A surface that mixes helices, strands and loops poses a chemical problem for an antibody, which must shield nonpolar groups from water while finding partners for any polar groups it buries. The target here, a SPOR domain-containing protein from Betaproteobacteria, presented such a surface. All structures and binding outcomes described were computed predictions, not measurements.

The target sequence was: MAPPAPAPESREAEAGAKGLESRFSAGLALLEATSGPRYVVQLMMTDARDPAYIQAYLAEATRTLRPEDLFLYPSGSGDSPKVGVLYGAFQTRKEATEAMAALPANLRQFRPYVRAVESVRNDLRRRTPA

The starting antibody Fv was: VH: QVQLVESGGGLVKPGGSLRLSCAASGFNFKIYYMTWIRQAPGQGLEWVSYIELLNDYTYYADSVKGRFTISRDNAKNSLFLQMNSLRVEDTAVYYCARIFPFGGLDVWGQGTTVTVSS VL: DIQMTQSPSSLSASVGDRVTITCRASQSIKNYLNWYQQKPGKAPKLLIYAASRLQSGVPSRFSGSGSGTDFTLTISSLQPEDFATYYCQQDIKWYSGTFGQGTRLEIK

Predicted structure:
Amino acid sequence: MAPPAPAPESREAEAGAKGLESRFSAGLALLEATSGPRYVVQLMMTDARDPAYIQAYLAEATRTLRPEDLFLYPSGSGDSPKVGVLYGAFQTRKEATEAMAALPANLRQFRPYVRAVESVRNDLRRRTPA
Amino acid sequence: QVQLVESGGGLVKPGGSLRLSCAASGFNFKIYYMTWIRQAPGQGLEWVSYIELLNDYTYYADSVKGRFTISRDNAKNSLFLQMNSLRVEDTAVYYCARIFPFGGLDVWGQGTTVTVSS
Amino acid sequence: DIQMTQSPSSLSASVGDRVTITCRASQSIKNYLNWYQQKPGKAPKLLIYAASRLQSGVPSRFSGSGSGTDFTLTISSLQPEDFATYYCQQDIKWYSGTFGQGTRLEIK
């Protein structure tokens, strides 16, 4: 199922770039926390160079999911920059699995999967020397 | 508030060296790709160097390769440009800027002036 | 290197005018084109990214259009504070992004 055409931005995503930056800041705060949730659902990973697609994806996702439960994080390199979209913050793998199973069909199209927060965090660490 | 502040510019003779610093505040520096842009007097903007999240992932304009080294210290929210073997044509205001993940340089410092002359 | 050519190099216009500045790439850069405003003695400010996306805090009188090789920045009703030099920049890769030579906009 193709993503919908770009929609008017939500109050969360005011004026484009600021809304996206808010979701990046939230995502990296989640990933850098020393305590807190242990699991997330990876909804999708896509090219960072198409912000309209990411904005449309988030607008569609927030029709059913709370905006504060959606997170962005950077991945890839300057030749092929990527953005990952995470959903939720769960204490147990079981909670994350149940949340993933409850996703509406349009959000399952990229074959979401459960990840440990530490696994996503390690992706960031490999890009930044310890 | 989001801010970048450059320092370390000055007057130097051809063949000399300078080290520029860029202090970041008000945002999570370690998640942003960073770049240096320069502007010679009365001229346009020229890309100089780019760094990803790791110091091993750096890129340079041909005009500065082998002479300039970009680096970052994520613990200190700082970006650096080591400039060696400086030439008169390196005279410029040097800006550090952060790269918005979807494109564009959304935050710039105010610049630091490097003057290379005999 | 991808060459970016702006037109015109300079122009004068009156408050209230519609102003159009163009930028041409030497090869396709899709929509990876940014516009910046720079006032004397100041750092550049991002106006438009991805050819047409308005940066947060930028007045809606600014708009961008184009794809491929030909791009346009439009100011729909020029204001006194819009006196500045405008630059386009390609960023099809985040490194080696080349800038146009600039367009100096003067208010009559």

Numbering is sequential along each chain. Binder residues are marked VH or VL, and unmarked residues belong to the target. Each variant was compared with its parent, the best design up to that point.

Our calculations indicated that tyrosine in place of VH Phe102, in CDR-H3, disfavored complex formation. The swap added a hydroxyl to a nonpolar ring, but neither design could be placed reliably on the target, so no contact explained the result.

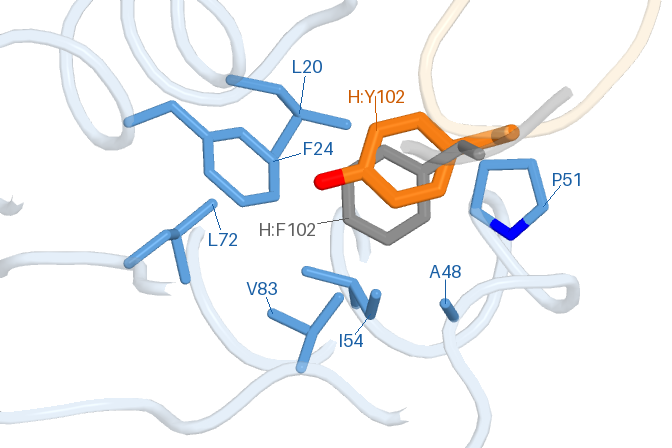
Tyrosine (orange) in place of VH Phe102 (gray), with target residues in blue, including Leu20, Phe24, Ile54 and Val83. The close-ups each come from a single predicted structure, whose polar contacts are dashed; only those that persist from model to model count as bonds in the text.

Leucine in place of VL Tyr95, in CDR-L3, made for a worse predicted binder. An aromatic ring and its hydroxyl were removed, but the binding geometry remained uncertain, and so did the cause.

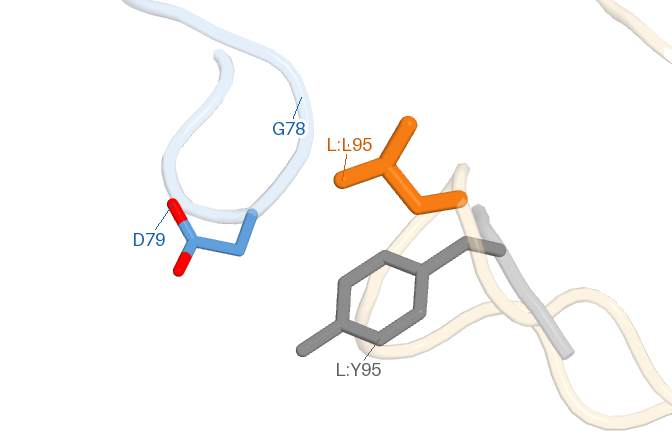
Leucine in place of VL Tyr95, with target Gly78 and Asp79.

With proline in place of VL Trp94, also in CDR-L3, the variant was predicted to bind less well than the parent. Proline restricts the backbone and offers much less surface than tryptophan, although without a credible model of the complex neither effect could be blamed.

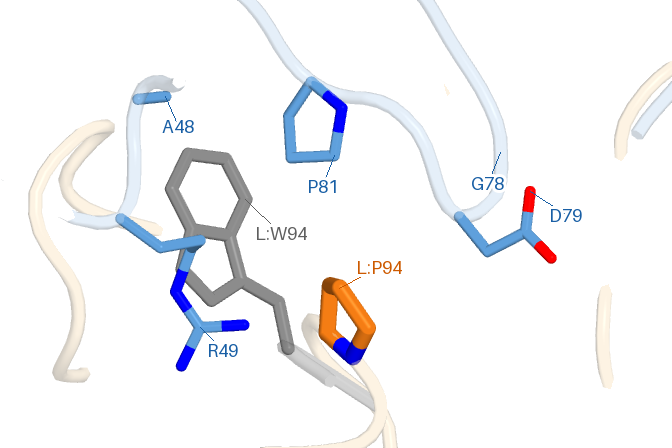
Proline in place of VL Trp94, with target Arg49, Gly78 and Pro81.

Phenylalanine in place of VH Tyr50, in CDR-H2, was computed to be unfavorable. Only a hydroxyl was removed, and its role could not be read from the unresolved interface. The starting design remained the parent.

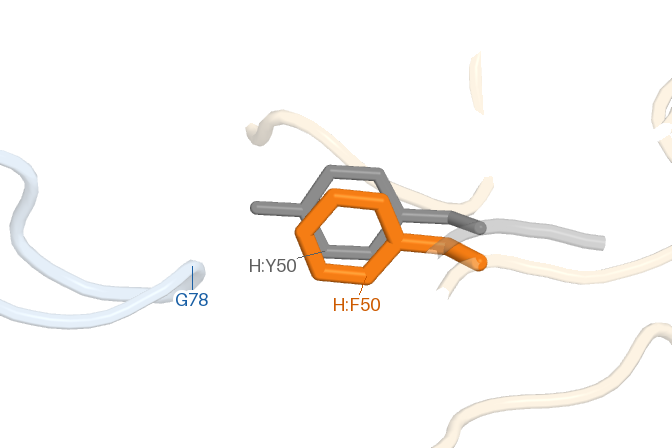
Phenylalanine in place of VH Tyr50, with target Gly78.

Our calculations indicated that tryptophan in place of VH Ile31, in CDR-H1, strongly favored complex formation. The antibody now adopted a well-defined orientation, with the tryptophan lying against the helical residues Leu28 and Leu124 and hydrogen bonding to Glu32. Tryptophan combines a broad nonpolar face with an NH donor, which probably suited a patch where leucines adjoined a carboxylate. This variant became the parent.

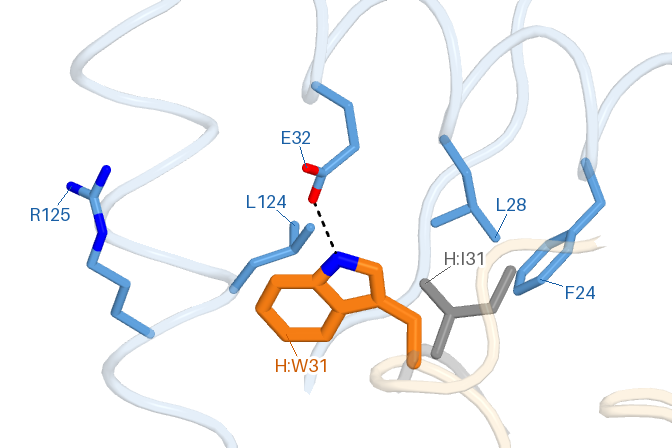
Tryptophan in place of VH Ile31, with target Leu28, Glu32 and Leu124.

Isoleucine in place of VH Trp31, together with methionine in place of VH Leu54 in CDR-H2, made for a far worse predicted binder. The antibody shifted, and the isoleucine met Glu21, Phe24 and Leu28 without replacing the hydrogen bond to Glu32. VH Leu54 had rested against Thr128, whereas methionine only grazed Leu124 and Arg125. VH Tyr32 also lost its contacts with Phe24 and Leu28. The result was consistent with an anchoring role for the tryptophan, though the methionine may have contributed, and both swaps were discarded.

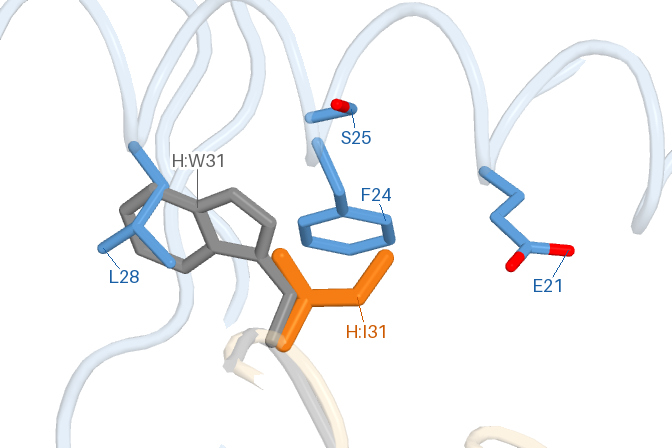
Isoleucine in place of VH Trp31, with the parent superimposed on the new pose, beside target Glu21, Phe24 and Leu28.

With isoleucine in place of VH Tyr32, in CDR-H1, the variant was predicted to bind about as well as the parent. Both side chains covered Phe24 and Leu28, suggesting that nonpolar bulk mattered more here than the ring or hydroxyl. As the antibody repositioned, VH Trp31 left Leu28 and reached Arg121. The parent was retained.

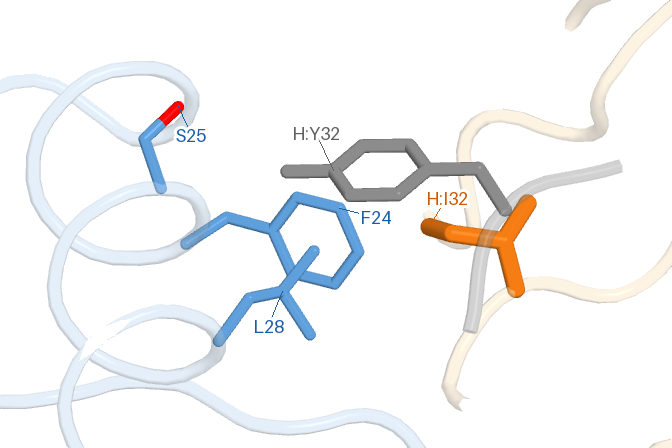
Isoleucine in place of VH Tyr32, with target Phe24, Ser25 and Leu28.

Leucine in place of VH Pro101, in CDR-H3, was unfavorable in the calculations. Proline had touched Phe24, and leucine extended to Pro74 and Val83 as well. However, the antibody moved, separating VH Phe102 from Val83 and both VH Asn28 and VH Tyr32 from Leu28. These losses may have outweighed the new contacts, and the swap was not kept.

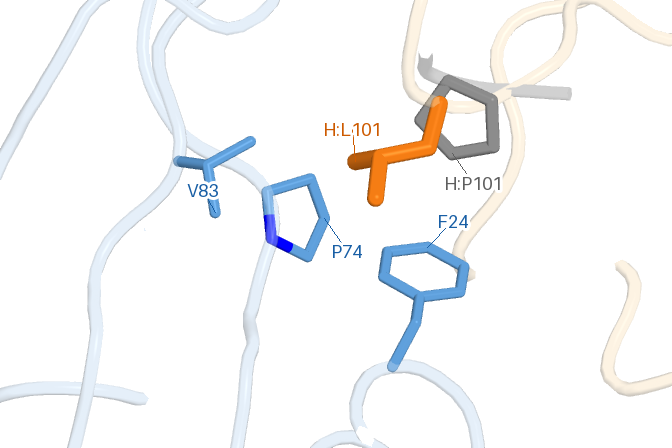
Leucine in place of VH Pro101, with target Phe24, Pro74 and Val83.

Our calculations indicated that glycine in place of VL Asp91, in CDR-L3, strongly disfavored complex formation. The aspartate had held Arg49 through a salt bridge and a backbone hydrogen bond, while the glycine variant had no dependable binding geometry. Either the missing side chain or a more flexible loop could have been responsible. The aspartate stayed.

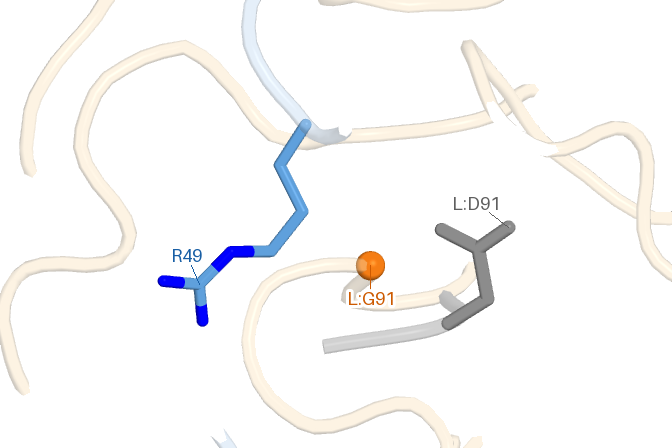
Glycine in place of VL Asp91, with target Arg49.

Tyrosine in place of VH Asn28 in CDR-H1, combined with phenylalanine in place of VL Arg53 in CDR-L2, made for a better predicted binder. Where asparagine had met only Leu28, tyrosine lay along Leu28, Ala29 and Glu32. The arginine had touched Pro51 and formed a salt bridge with Glu14; phenylalanine gave up that bridge and covered Pro51, Ala52 and Gln55. The antibody also shifted, bringing VH Trp31 against Arg125 and releasing VL Leu54 from Arg11, Glu12 and Ala13. Broader coverage of the helices by aromatic rings plausibly helped, but neither swap could be credited alone. Both were carried forward.

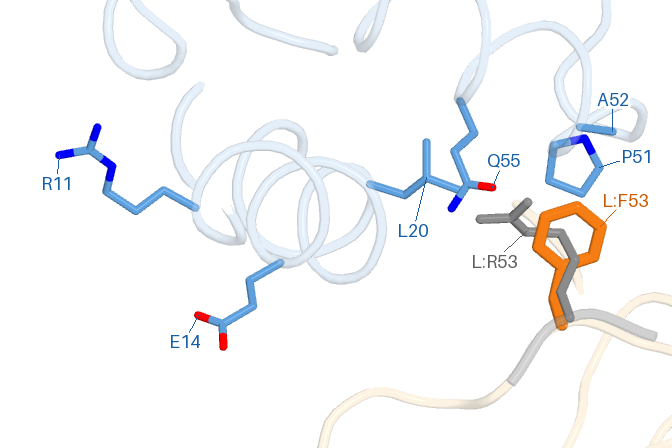
Phenylalanine in place of VL Arg53, with target Glu14, Pro51, Ala52 and Gln55.

Relative to this new parent, leucine in place of VH Pro101 left predicted binding about the same. Leucine kept the contact with Phe24 and added Ala48, Pro74 and Val83, while VH Phe102 lost Phe24. In both backgrounds, therefore, the larger residue seemed to gain surface at its neighbor's expense. Proline was retained.

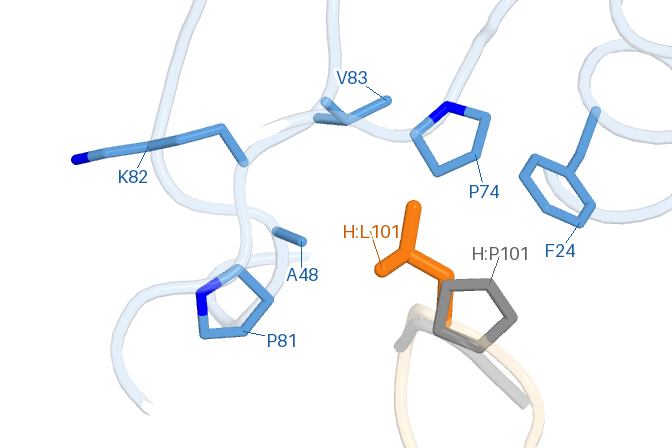
Leucine in place of VH Pro101, with target Phe24, Ala48, Pro74 and Val83.

Asparagine in place of VH Tyr33, in CDR-H1, had essentially no computed effect. Tyrosine had contacted Gly78 and Arg127 and hydrogen bonded to the Gly78 backbone, whereas asparagine made no persistent contact. New hydrogen bonds, between VH Glu52 and the Gly78 backbone and between VL Tyr95 and Asp79, may have compensated. The swap was not adopted.

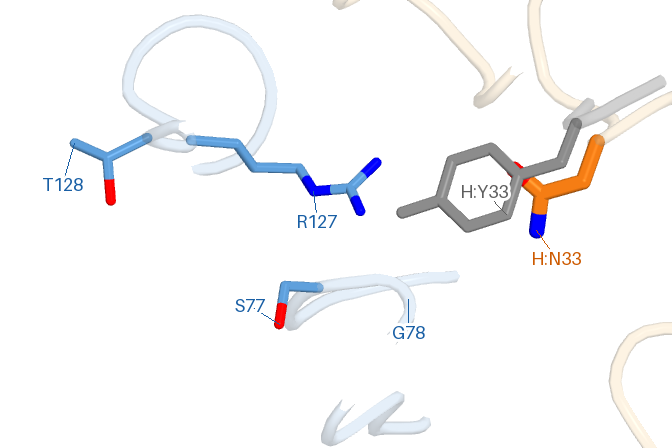
Asparagine in place of VH Tyr33, with target Ser77, Gly78 and Arg127.

Our calculations indicated that glutamine in place of the framework residue VL Tyr49, with asparagine in place of VL Asp91, was roughly neutral toward complex formation. Glutamine did not maintain the tyrosine's contact with Pro51, and asparagine only brushed Arg49, without the earlier salt bridge or hydrogen bond. The charge thus appeared dispensable in this setting, hinting that glycine had fared poorly through its flexibility or small size, although the accompanying swap and different parent limited that inference. The parent was unchanged.

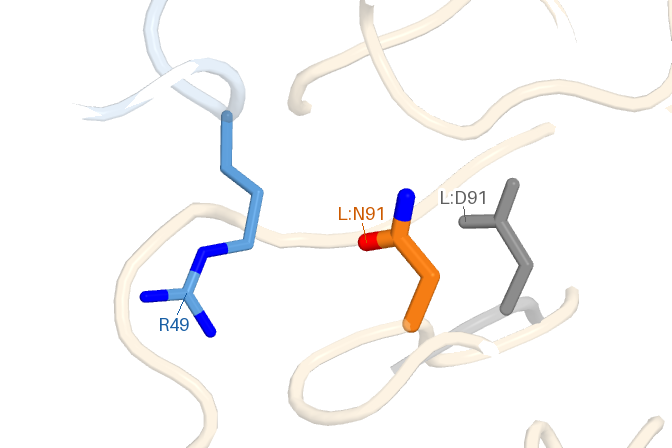
Asparagine in place of VL Asp91, with target Arg49.

Alanine in place of VL Ser56, in CDR-L2, made for an essentially unchanged predicted binder. Each residue only skimmed Glu21, so the hydroxyl probably contributed little, and serine was kept.

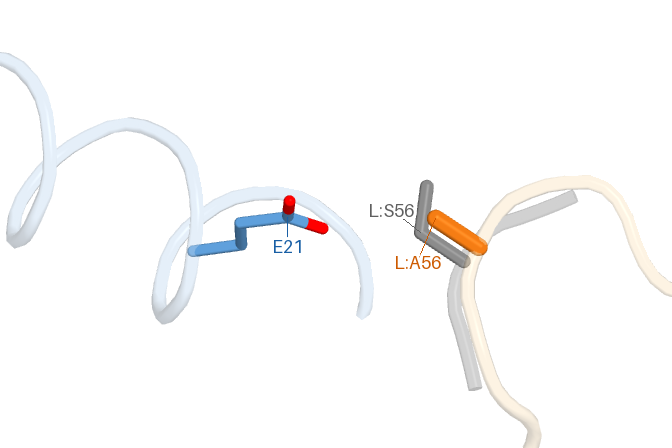
Alanine in place of VL Ser56, with target Glu21.

With tyrosine in place of VL Trp94, the variant was predicted to bind better than the parent. Tyrosine preserved the packing against Arg49, Gly78 and Pro81 but lost the hydrogen bond to the Gly78 backbone, so its own contacts did not explain the gain. The smaller ring may have let nearby residues settle, since VL Tyr95 gained a hydrogen bond to Asp79 and VH Tyr33 reached Ser77. This variant became the parent.

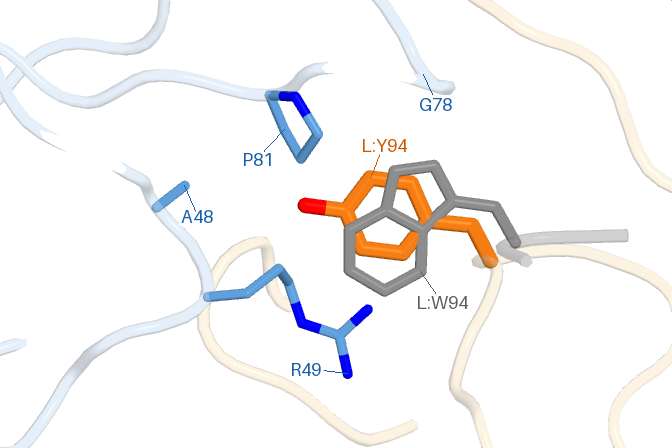
Tyrosine in place of VL Trp94, with target Arg49, Gly78 and Pro81.

Threonine in place of VH Tyr28, together with tyrosine in place of VL Phe53, was computed to be strongly unfavorable. Threonine still touched Glu32 but no longer reached Leu28 or Ala29. The new VL tyrosine kept the contacts with Pro51, Ala52 and Gln55 and added a hydrogen bond to the Ala52 backbone, while VL Ile92 lost its backbone hydrogen bond to Arg49. Uncovering the helix around Leu28 was a plausible cause, but the effects of the swaps could not be separated. Neither was kept.

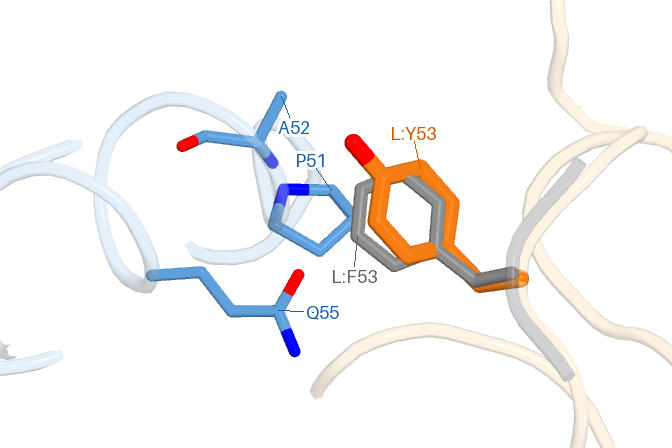
Tyrosine in place of VL Phe53, with target Pro51, Ala52 and Gln55.

The best design overall therefore carried VH Tyr28, VH Trp31, VL Phe53 and VL Tyr94. It had a confidently modelled interface and was predicted to bind far better than the starting antibody.

Its sequence was: VH: QVQLVESGGGLVKPGGSLRLSCAASGFYFKWYYMTWIRQAPGQGLEWVSYIELLNDYTYYADSVKGRFTISRDNAKNSLFLQMNSLRVEDTAVYYCARIFPFGGLDVWGQGTTVTVSS VL: DIQMTQSPSSLSASVGDRVTITCRASQSIKNYLNWYQQKPGKAPKLLIYAASFLQSGVPSRFSGSGSGTDFTLTISSLQPEDFATYYCQQDIKYYSGTFGQGTRLEIK

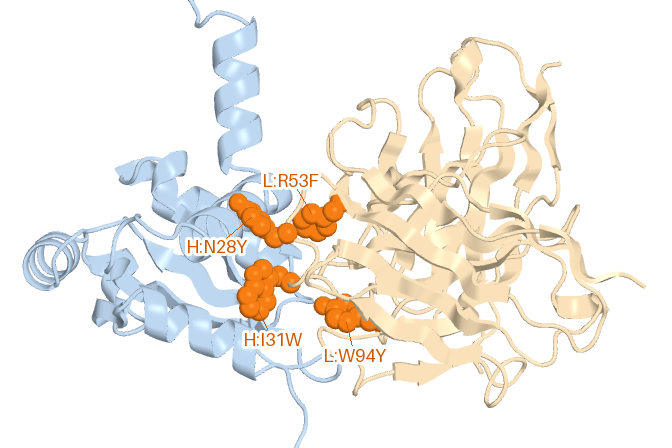
The final complex, with the target in pale blue, the binder in pale orange and the side chains that differ from the start as orange spheres.

Taken together, the predictions favored broad aromatic side chains over the target's helices. The clearest case was tryptophan at VH 31, covering Leu28 and Leu124 while hydrogen bonding to Glu32. Tyrosine at VH 28 and phenylalanine at VL 53 were favored as a pair. Around Phe24, the modelled interface relied on nonpolar packing from VH Pro101, VH Phe102 and either tyrosine or isoleucine at VH 32. Against the loops bearing Arg49 and Gly78, tyrosine was preferred to tryptophan at VL 94, and VL 91 accepted aspartate or, in the combination tested, asparagine. VH 33 and VL 56 tolerated the smaller residues tried.

The predictions argued against glycine at VL 91, and against the paired swaps that shrank VH 28 or VH 31. In the starting background they also disfavored proline at VL 94, leucine at VL 95, tyrosine at VH 102 and phenylalanine at VH 50. Extra contacts or hydrogen bonds did not by themselves improve predicted binding, particularly when a neighboring residue lost its own hold on the target.